# Antibody replacements against a DUF397 domain-containing protein from Jiangella

Target sequence: MTTEPEECAVKWCNETGEHSVHRLYLTSLCAWRGSWLLGVNTVQANHDTPHVELTASTKQGRPAIVPLDPAEAKTVGRALIEAASRATR

Starting antibody Fv, each chain numbered sequentially: VH: QVQLQQSGPELVRPGVSVKISCKGSGYRFTNYDIHWVKQSHAKSLEWIGVFDRIIDVANYNQKFKGRATMTVDKSSSTAYMELARLTSEDSAIYYCAREVRRGVFYRVLLYWGQGTSVTVSS VL: DIVLTQSPASLAVSLGQRATISCRASESIRFWYLNNLNWFQQKPGQPPKLLISAASKLESGVPARFIGSGSGTDFSLNIHPVEEDDTAMYFCQQFLMRPWTFGGGTKLEIK

Backbone model:
Amino acid sequence: MTTEPEECAVKWCNETGEHSVHRLYLTSLCAWRGSWLLGVNTVQANHDTPHVELTASTKQGRPAIVPLDPAEAKTVGRALIEAASRATR
Amino acid sequence: QVQLQQSGPELVRPGVSVKISCKGSGYRFTNYDIHWVKQSHAKSLEWIGVFDRIIDVANYNQKFKGRATMTVDKSSSTAYMELARLTSEDSAIYYCAREVRRGVFYRVLLYWGQGTSVTVSS
Amino acid sequence: DIVLTQSPASLAVSLGQRATISCRASESIRFWYLNNLNWFQQKPGQPPKLLISAASKLESGVPARFIGSGSGTDFSLNIHPVEEDDTAMYFCQQFLMRPWTFGGGTKLEIK
Repeated sequence: MTTEPEECAVKWCNETGEHSVHRLYLTSLCAWRGSWLLGVNTVQANHDTPHVELTASTKQGRPAIVPLDPAEAKTVGRALIEAASRATR
Repeated sequence: QVQLQQSGPELVRPGVSVKISCKGSGYRFTNYDIHWVKQSHAKSLEWIGVFDRIIDVANYNQKFKGRATMTVDKSSSTAYMELARLTSEDSAIYYCAREVRRGVFYRVLLYWGQGTSVTVSS
Repeated sequence: DIVLTQSPASLAVSLGQRATISCRASESIRFWYLNNLNWFQQKPGQPPKLLISAASKLESGVPARFIGSGSGTDFSLNIHPVEEDDTAMYFCQQFLMRPWTFGGGTKLEIK
């Protein structure tokens, strides 16, 4: 077994090793029959308030990283749930 | 020190279920996802699935969907995988493994339990 | 499902020589800069142990004589010089698309 550094002092952070930007890596998945990668994480840098990053990319493109404040992230999340509910039959 | 301790060996008859436990220690259990992997007697490895501990949703390999049930008890820092309607082809070693993230899409199974042997015998 | 084909299935190598294990993916598992391939070593009675992540990134505590290379669909693990402790099964594994899949394994023996 390899040894890892002690856990980050920021309790929600699941970044490992020495780091100055704290992250909670949440969902990531390969979507739409493998043509897209999507990821969500919480990010905190430079003693700022935490925000959300939504990451999306095709296999060939540079990932698009969309920063969202918590309220914006909540709005997008609720809309996604509603859209999925309506598409499920 | 990160440790995943699995429950002991199971000897069962065809048609029944088995539930395997995986207790995590030495880390904040709810910060990382737990995966389950099957290793058959032919030494081949099959990914069973992952439990997303944030949204409390399991994602299964289609080969196991409907038979495998993965859950987590956060209060006891224990993950579970139940496999139903067992056949002799389910005789294998079952591992839990803890994910480490090294980037948004960079996922690694760094820590593994010791494995749980399941033998299905008529 | 992304199929990983390892070769050879079995390999016998003299102490101090070079062992080369190949892993081919049924479709590209590279996404932007990230090759979504890991290498594991497994000794009898033990769980798999991660050696190399992202095709070429050596894990902490793993000797530098383990070298992963390749990109896209064609990957290799080189062990040079081979030591007695290297007797094990070796597996490649992709993490791009679910279900995650493993290669069939390569048994390395020291002559």

Every structure and binding outcome here is a computational prediction, and none comes from an assay.

## Heavy-chain G to E at position 103; light-chain E to N at 27 and F to S at 31

We begin with three replacements. Heavy-chain G103 grazes target Y25, light-chain E27 forms a salt bridge with target K59, and light-chain F31 rests against target L37, S57, T58 and K59.

When we examine predicted binding, the result is a loss relative to the parent sequence, our best design so far. The salt bridge disappears and S31 only brushes K59. Either loss could be responsible.

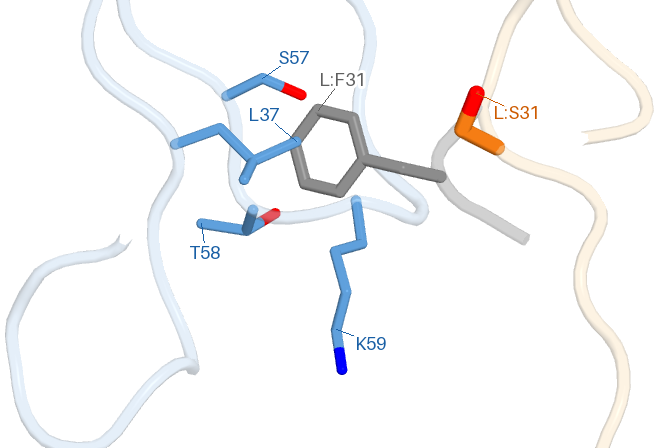
Light-chain F to S at position 31 near target L37, S57, T58 and K59, with the old side chain gray, the new orange and the target blue. Dashes in these pictures mark polar contacts in a single prediction; the text follows the consensus of the predictions, so the two can differ.

## Heavy-chain R to S at position 98 and F to Y at 105

Heavy-chain R98 pairs with target E4, while F105 lies against target L37, L38 and T55.

The predicted consequence is that binding worsens sharply. The mutant has no reliable pose to inspect. Losing a salt bridge or pushing a hydroxyl into a greasy patch could each be costly.

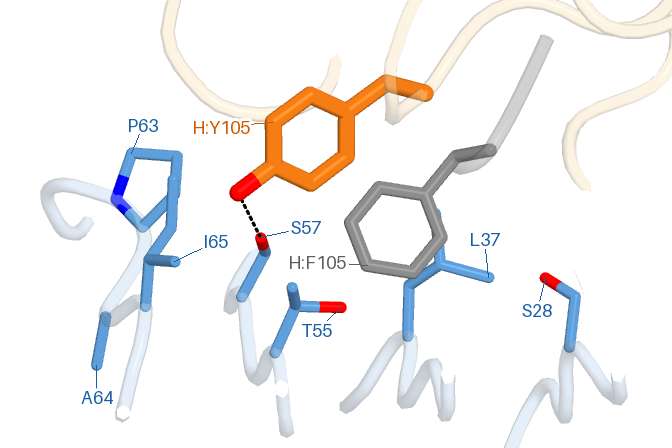
Heavy-chain F to Y at position 105, near target L37, T55 and S57.

## Heavy-chain R to T at position 53 and F to W at 105

Heavy-chain R53 skims target N14, L24 and Y25, and F105 again starts on L37, L38 and T55.

This mutant is predicted to underperform the parent sequence. T53 has no stable contact, W105 sits on target L37 and P63, and heavy-chain R101 loses its hydrogen bonds to target L26 and S28. The larger ring may displace the loop, though we cannot separate the replacements.

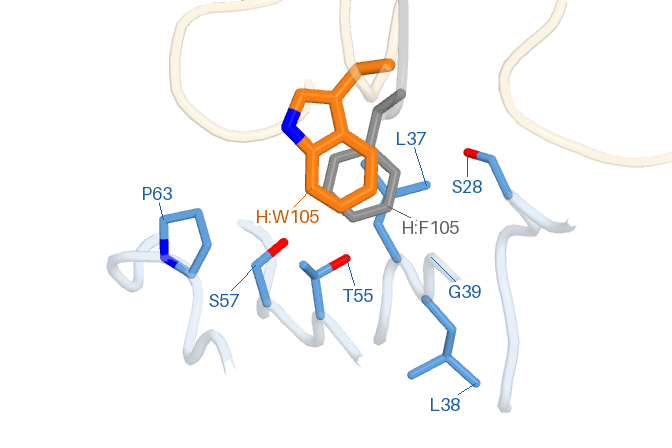
Heavy-chain F to W at position 105, near target L37, L38, T55 and P63.

## Heavy-chain R to K at position 107

R107, in CDR-H3, hydrogen-bonds to target S28, including its backbone.

Versus the parent sequence, the mutant is predicted to bind better, so we carry it forward. Lysine keeps those bonds, while heavy-chain L110 leaves target E4. Its smaller charged tip may fit more easily, but the contacts offer no clear explanation.

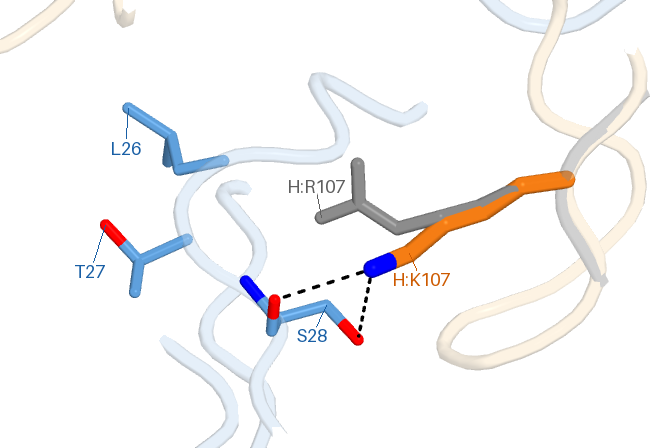
Heavy-chain R to K at position 107, beside target L26, T27 and S28.

## Heavy-chain R to Y at position 101

Nearby, heavy-chain R101 lies along target Y25 and hydrogen-bonds to the backbone of L26.

With tyrosine in place, the binder appears in the model to fall far below the parent sequence. No dependable pose emerges. In this background, the ring may be unable to replace arginine's bond to the target strand.

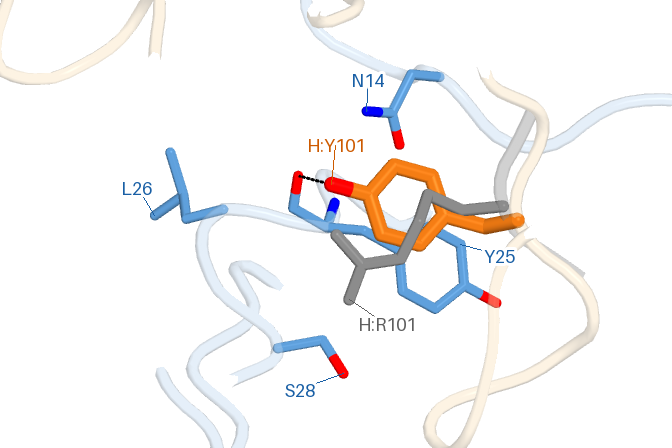
Heavy-chain R to Y at position 101, near target Y25, L26 and S28.

## Heavy-chain V to D at position 104

Heavy-chain V104 nestles against target G39 and T55, and its backbone bonds to target S28.

Here the computed result is a loss of binding relative to the parent sequence. Aspartate hydrogen-bonds to target N41 and T55 but gives up G39 and S28. The new bonds probably cannot repay the lost fit and the cost of pulling a charge out of water.

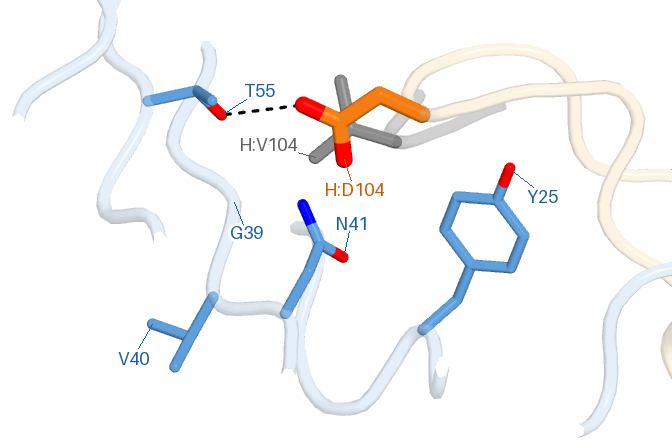
Heavy-chain V to D at position 104, near target G39, N41 and T55.

## Light-chain R to T at position 30

R30, in CDR-L1, makes only glancing contact with target K59.

For this replacement, predicted binding holds, and we keep the parent sequence. Threonine finds no lasting contact, suggesting that this side chain contributes little.

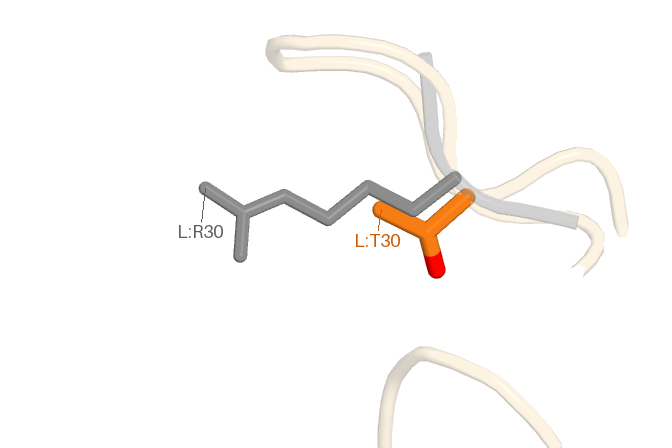
Light-chain R to T at position 30, with no target residue close enough to draw.

## Heavy-chain R to F at position 101

We return to heavy-chain R101, with its packing on target Y25 and its bond to the L26 backbone.

Carrying phenylalanine, the binder is predicted to underperform the parent sequence badly. Again the pose is unresolved. This side chain cannot hydrogen-bond, so a ring alone seems insufficient here.

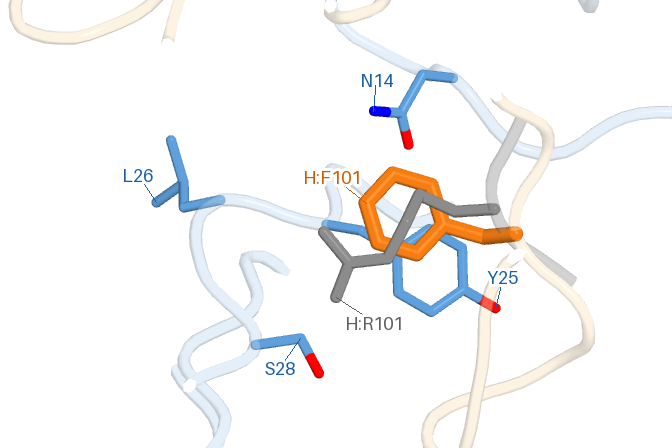
Heavy-chain R to F at position 101, near target Y25, L26 and S28.

## Heavy-chain R to Y at position 101 and V to A at 104

These heavy-chain residues share a target strand: R101 holds Y25 and L26, while V104 bonds to S28 and also touches G39 and T55.

Versus the parent sequence, the pair is predicted to bind far worse. Y101 rests on Y25 and S28 without hydrogen-bonding, and A104 hardly reaches the target. Tyrosine alone already fares this poorly, so we learn only that alanine does not rescue it.

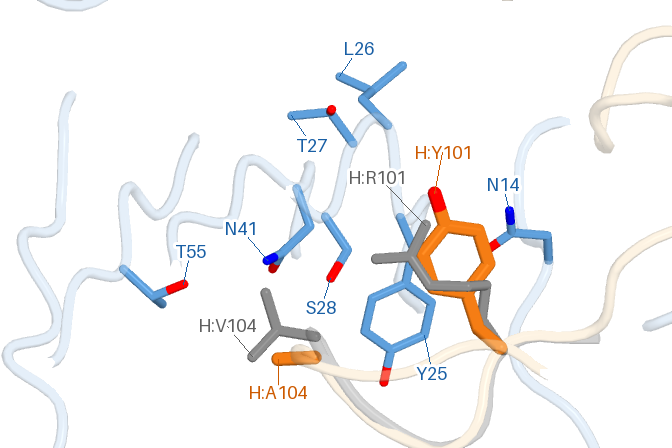
Heavy-chain R to Y at position 101 and V to A at 104, near target Y25, L26, S28 and T55.

## Heavy-chain I to R at position 54

I54, in CDR-H2, leans on target L26.

With arginine in place, the model appears to match the parent sequence, which we retain. R54 touches both target L24 and L26, so its long carbon stem can probably stand in for isoleucine.

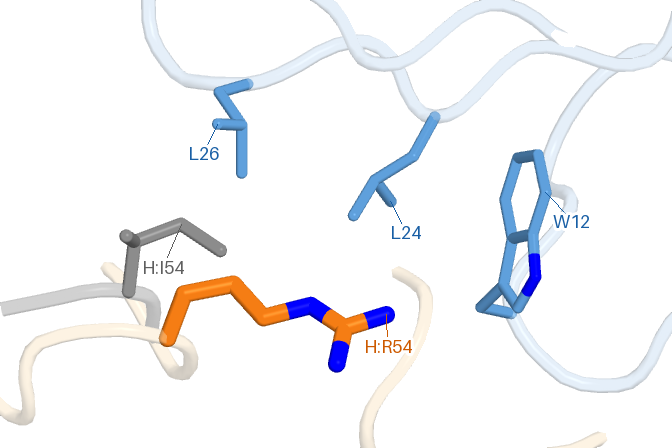
Heavy-chain I to R at position 54, near target W12, L24 and L26.

## Heavy-chain T to A at position 30, N to L at 31 and D to E at 52

Heavy-chain T30 has no regular partner, and D52 just brushes target T27. N31 hydrogen-bonds to the backbone of target K11 and C13, and through its own backbone to N14.

The predicted result is a gain in binding, and all three go forward. L31 trades the K11 and C13 bonds for packing on target W12 and N14, keeping its backbone bond. The longer E52 hydrogen-bonds to T27, while A30 stays out of contact. Covering the tryptophan and reaching the threonine may both help, but neither is tested alone.

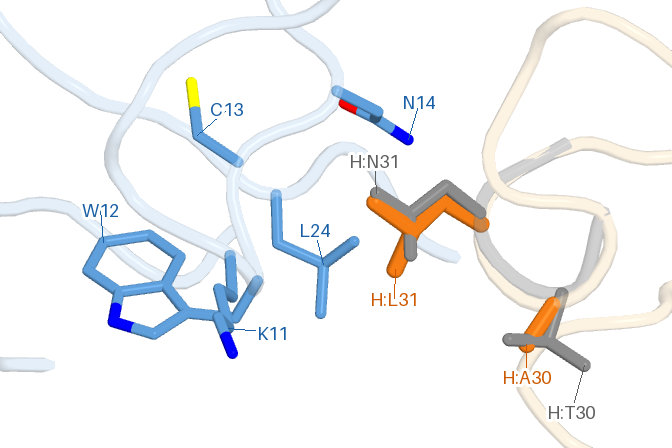
Heavy-chain N to L at position 31 and T to A at 30, near target K11, W12, C13 and N14.

## Heavy-chain Y to H at position 32, R to P at 53 and R to Y at 101

Heavy-chain Y32 sits against target N14, R53 now has no stable contact, and R101 still holds target Y25 and L26.

Predicted binding holds, and the parent sequence stays. H32 keeps N14, and P53 remains unengaged. This time Y101 bonds to the target S28 backbone, although heavy-chain V104 loses its own S28 bond. That new anchor, or the changed background, may explain why tyrosine is now tolerated.

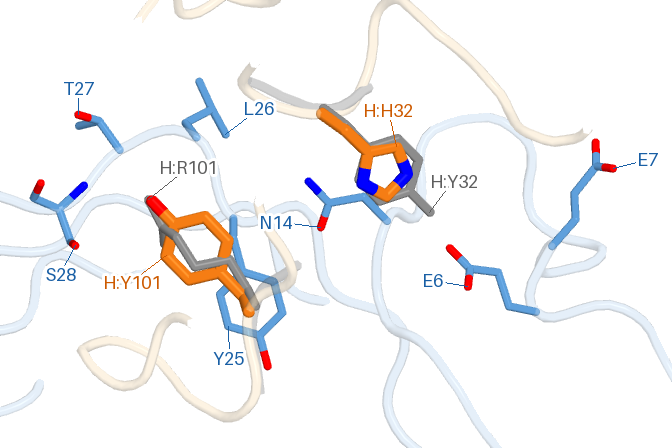
Heavy-chain R to Y at position 101 and Y to H at 32, near target N14, Y25, L26 and S28.

## Light-chain Y to D at position 33 and R to E at 98

Light-chain Y33 has no consistent target contact, and R98 only grazes target S28.

This mutant is predicted to outperform the parent sequence, so both replacements go forward. Neither new residue holds the target, though heavy-chain F105 gains target S57. Added negative charge might suit target K59 and R62, but the contacts do not establish a cause.

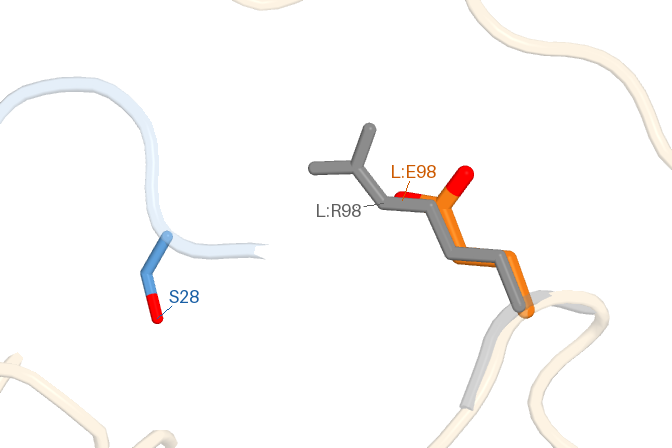
Light-chain R to E at position 98, near target S28.

## Heavy-chain Y to F at position 32

Y32, in CDR-H1, lies against target N14.

Versus the parent sequence, the mutant is predicted to bind about equally well and is not adopted. Phenylalanine keeps N14 and adds target T16. As with histidine, a ring seems enough, without the hydroxyl.

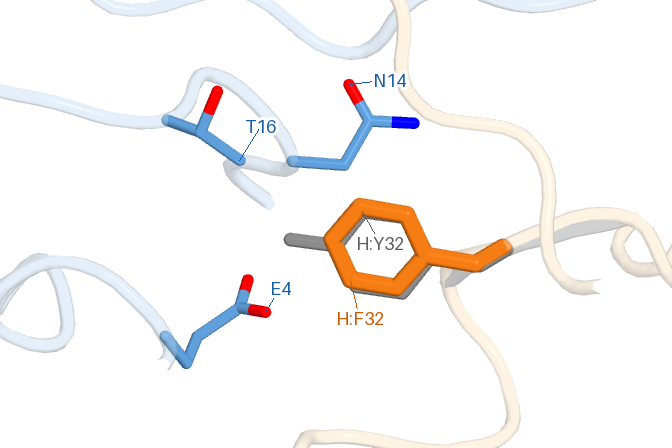
Heavy-chain Y to F at position 32, near target E4, N14 and T16.

## Heavy-chain V to I at position 57, R to Y at 101 and Y to E at 106

Heavy-chain V57 and Y106 have no lasting target contacts, while R101 engages target Y25 and L26.

With these replacements, predicted binding appears to match the parent sequence, which stays. I57 and E106 remain unengaged. Y101 again bonds to the target S28 backbone as heavy-chain V104 loses its S28 bond, supporting the idea that tyrosine is tolerated when it finds an anchor.

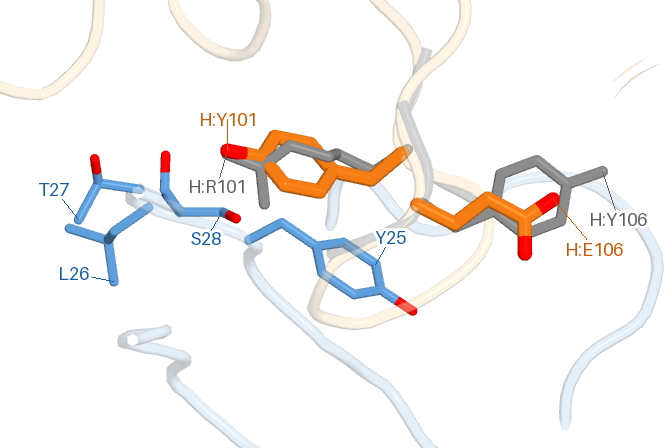
Heavy-chain R to Y at position 101 and Y to E at 106, near target Y25, L26, T27 and S28.

## Heavy-chain G to T at position 103 and F to V at 105

Heavy-chain G103 skims target Y25, and F105 now spans target L37, L38, T55 and S57.

The computed result is a loss of binding relative to the parent sequence. T103 still only skims Y25, and V105 keeps just L37. Valine is probably too small for this patch, although losing glycine's flexibility could also matter.

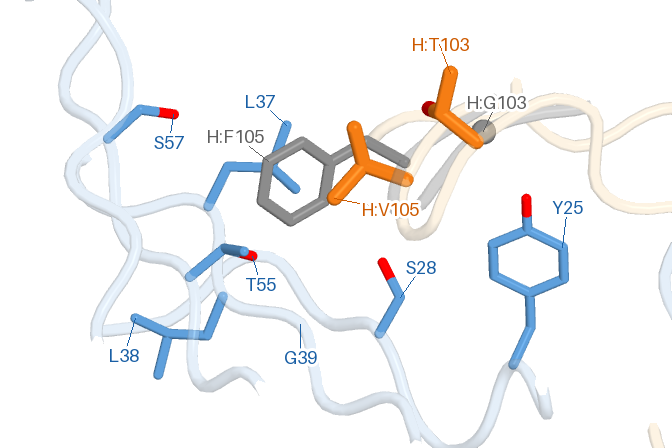
Heavy-chain F to V at position 105 and G to T at 103, near target Y25, L37, L38, T55 and S57.

## What this target wants from a binder

Our best design comes from the light-chain replacements Y to D at position 33 and R to E at 98. It also carries heavy-chain T to A at 30, N to L at 31, D to E at 52 and R to K at 107. It is predicted to bind far better than the start, with a confidently modelled interface.

Final sequence: VH: QVQLQQSGPELVRPGVSVKISCKGSGYRFALYDIHWVKQSHAKSLEWIGVFERIIDVANYNQKFKGRATMTVDKSSSTAYMELARLTSEDSAIYYCAREVRRGVFYKVLLYWGQGTSVTVSS VL: DIVLTQSPASLAVSLGQRATISCRASESIRFWDLNNLNWFQQKPGQPPKLLISAASKLESGVPARFIGSGSGTDFSLNIHPVEEDDTAMYFCQQFLMEPWTFGGGTKLEIK

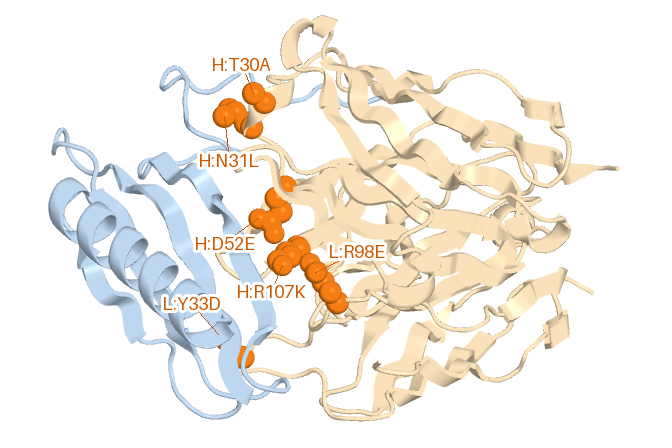
The whole final complex, with the target pale blue, the binder pale orange and side chains that differ from the start as orange spheres.

The predictions favor hydrogen bonds along target L26 to S28, supplied by heavy-chain R101, E52, K107 and the V104 backbone. Beside these, they favor nonpolar packing: a compact valine at heavy-chain 104 on target G39 and T55, and phenylalanine at 105 across L37, L38, T55 and S57.

On one flank, heavy-chain R28 pairs with target E7 and bonds to the nearby backbone, while L31 covers W12. On the other, light-chain F31 and W32 lay aromatic rings along target L37 and T58 to P63. Heavy-chain R28 and light-chain W32 are never varied, so their importance rests on modelled contacts alone.

The predictions allow latitude at heavy-chain 32 and 54 and light-chain 30, and favor the acidic pair at light-chain 33 and 98. They argue against aspartate at heavy-chain 104 and a ring without a hydrogen bond at 101. More tentatively, since other replacements come along each time, they discourage replacing heavy-chain F105 or shrinking light-chain F31.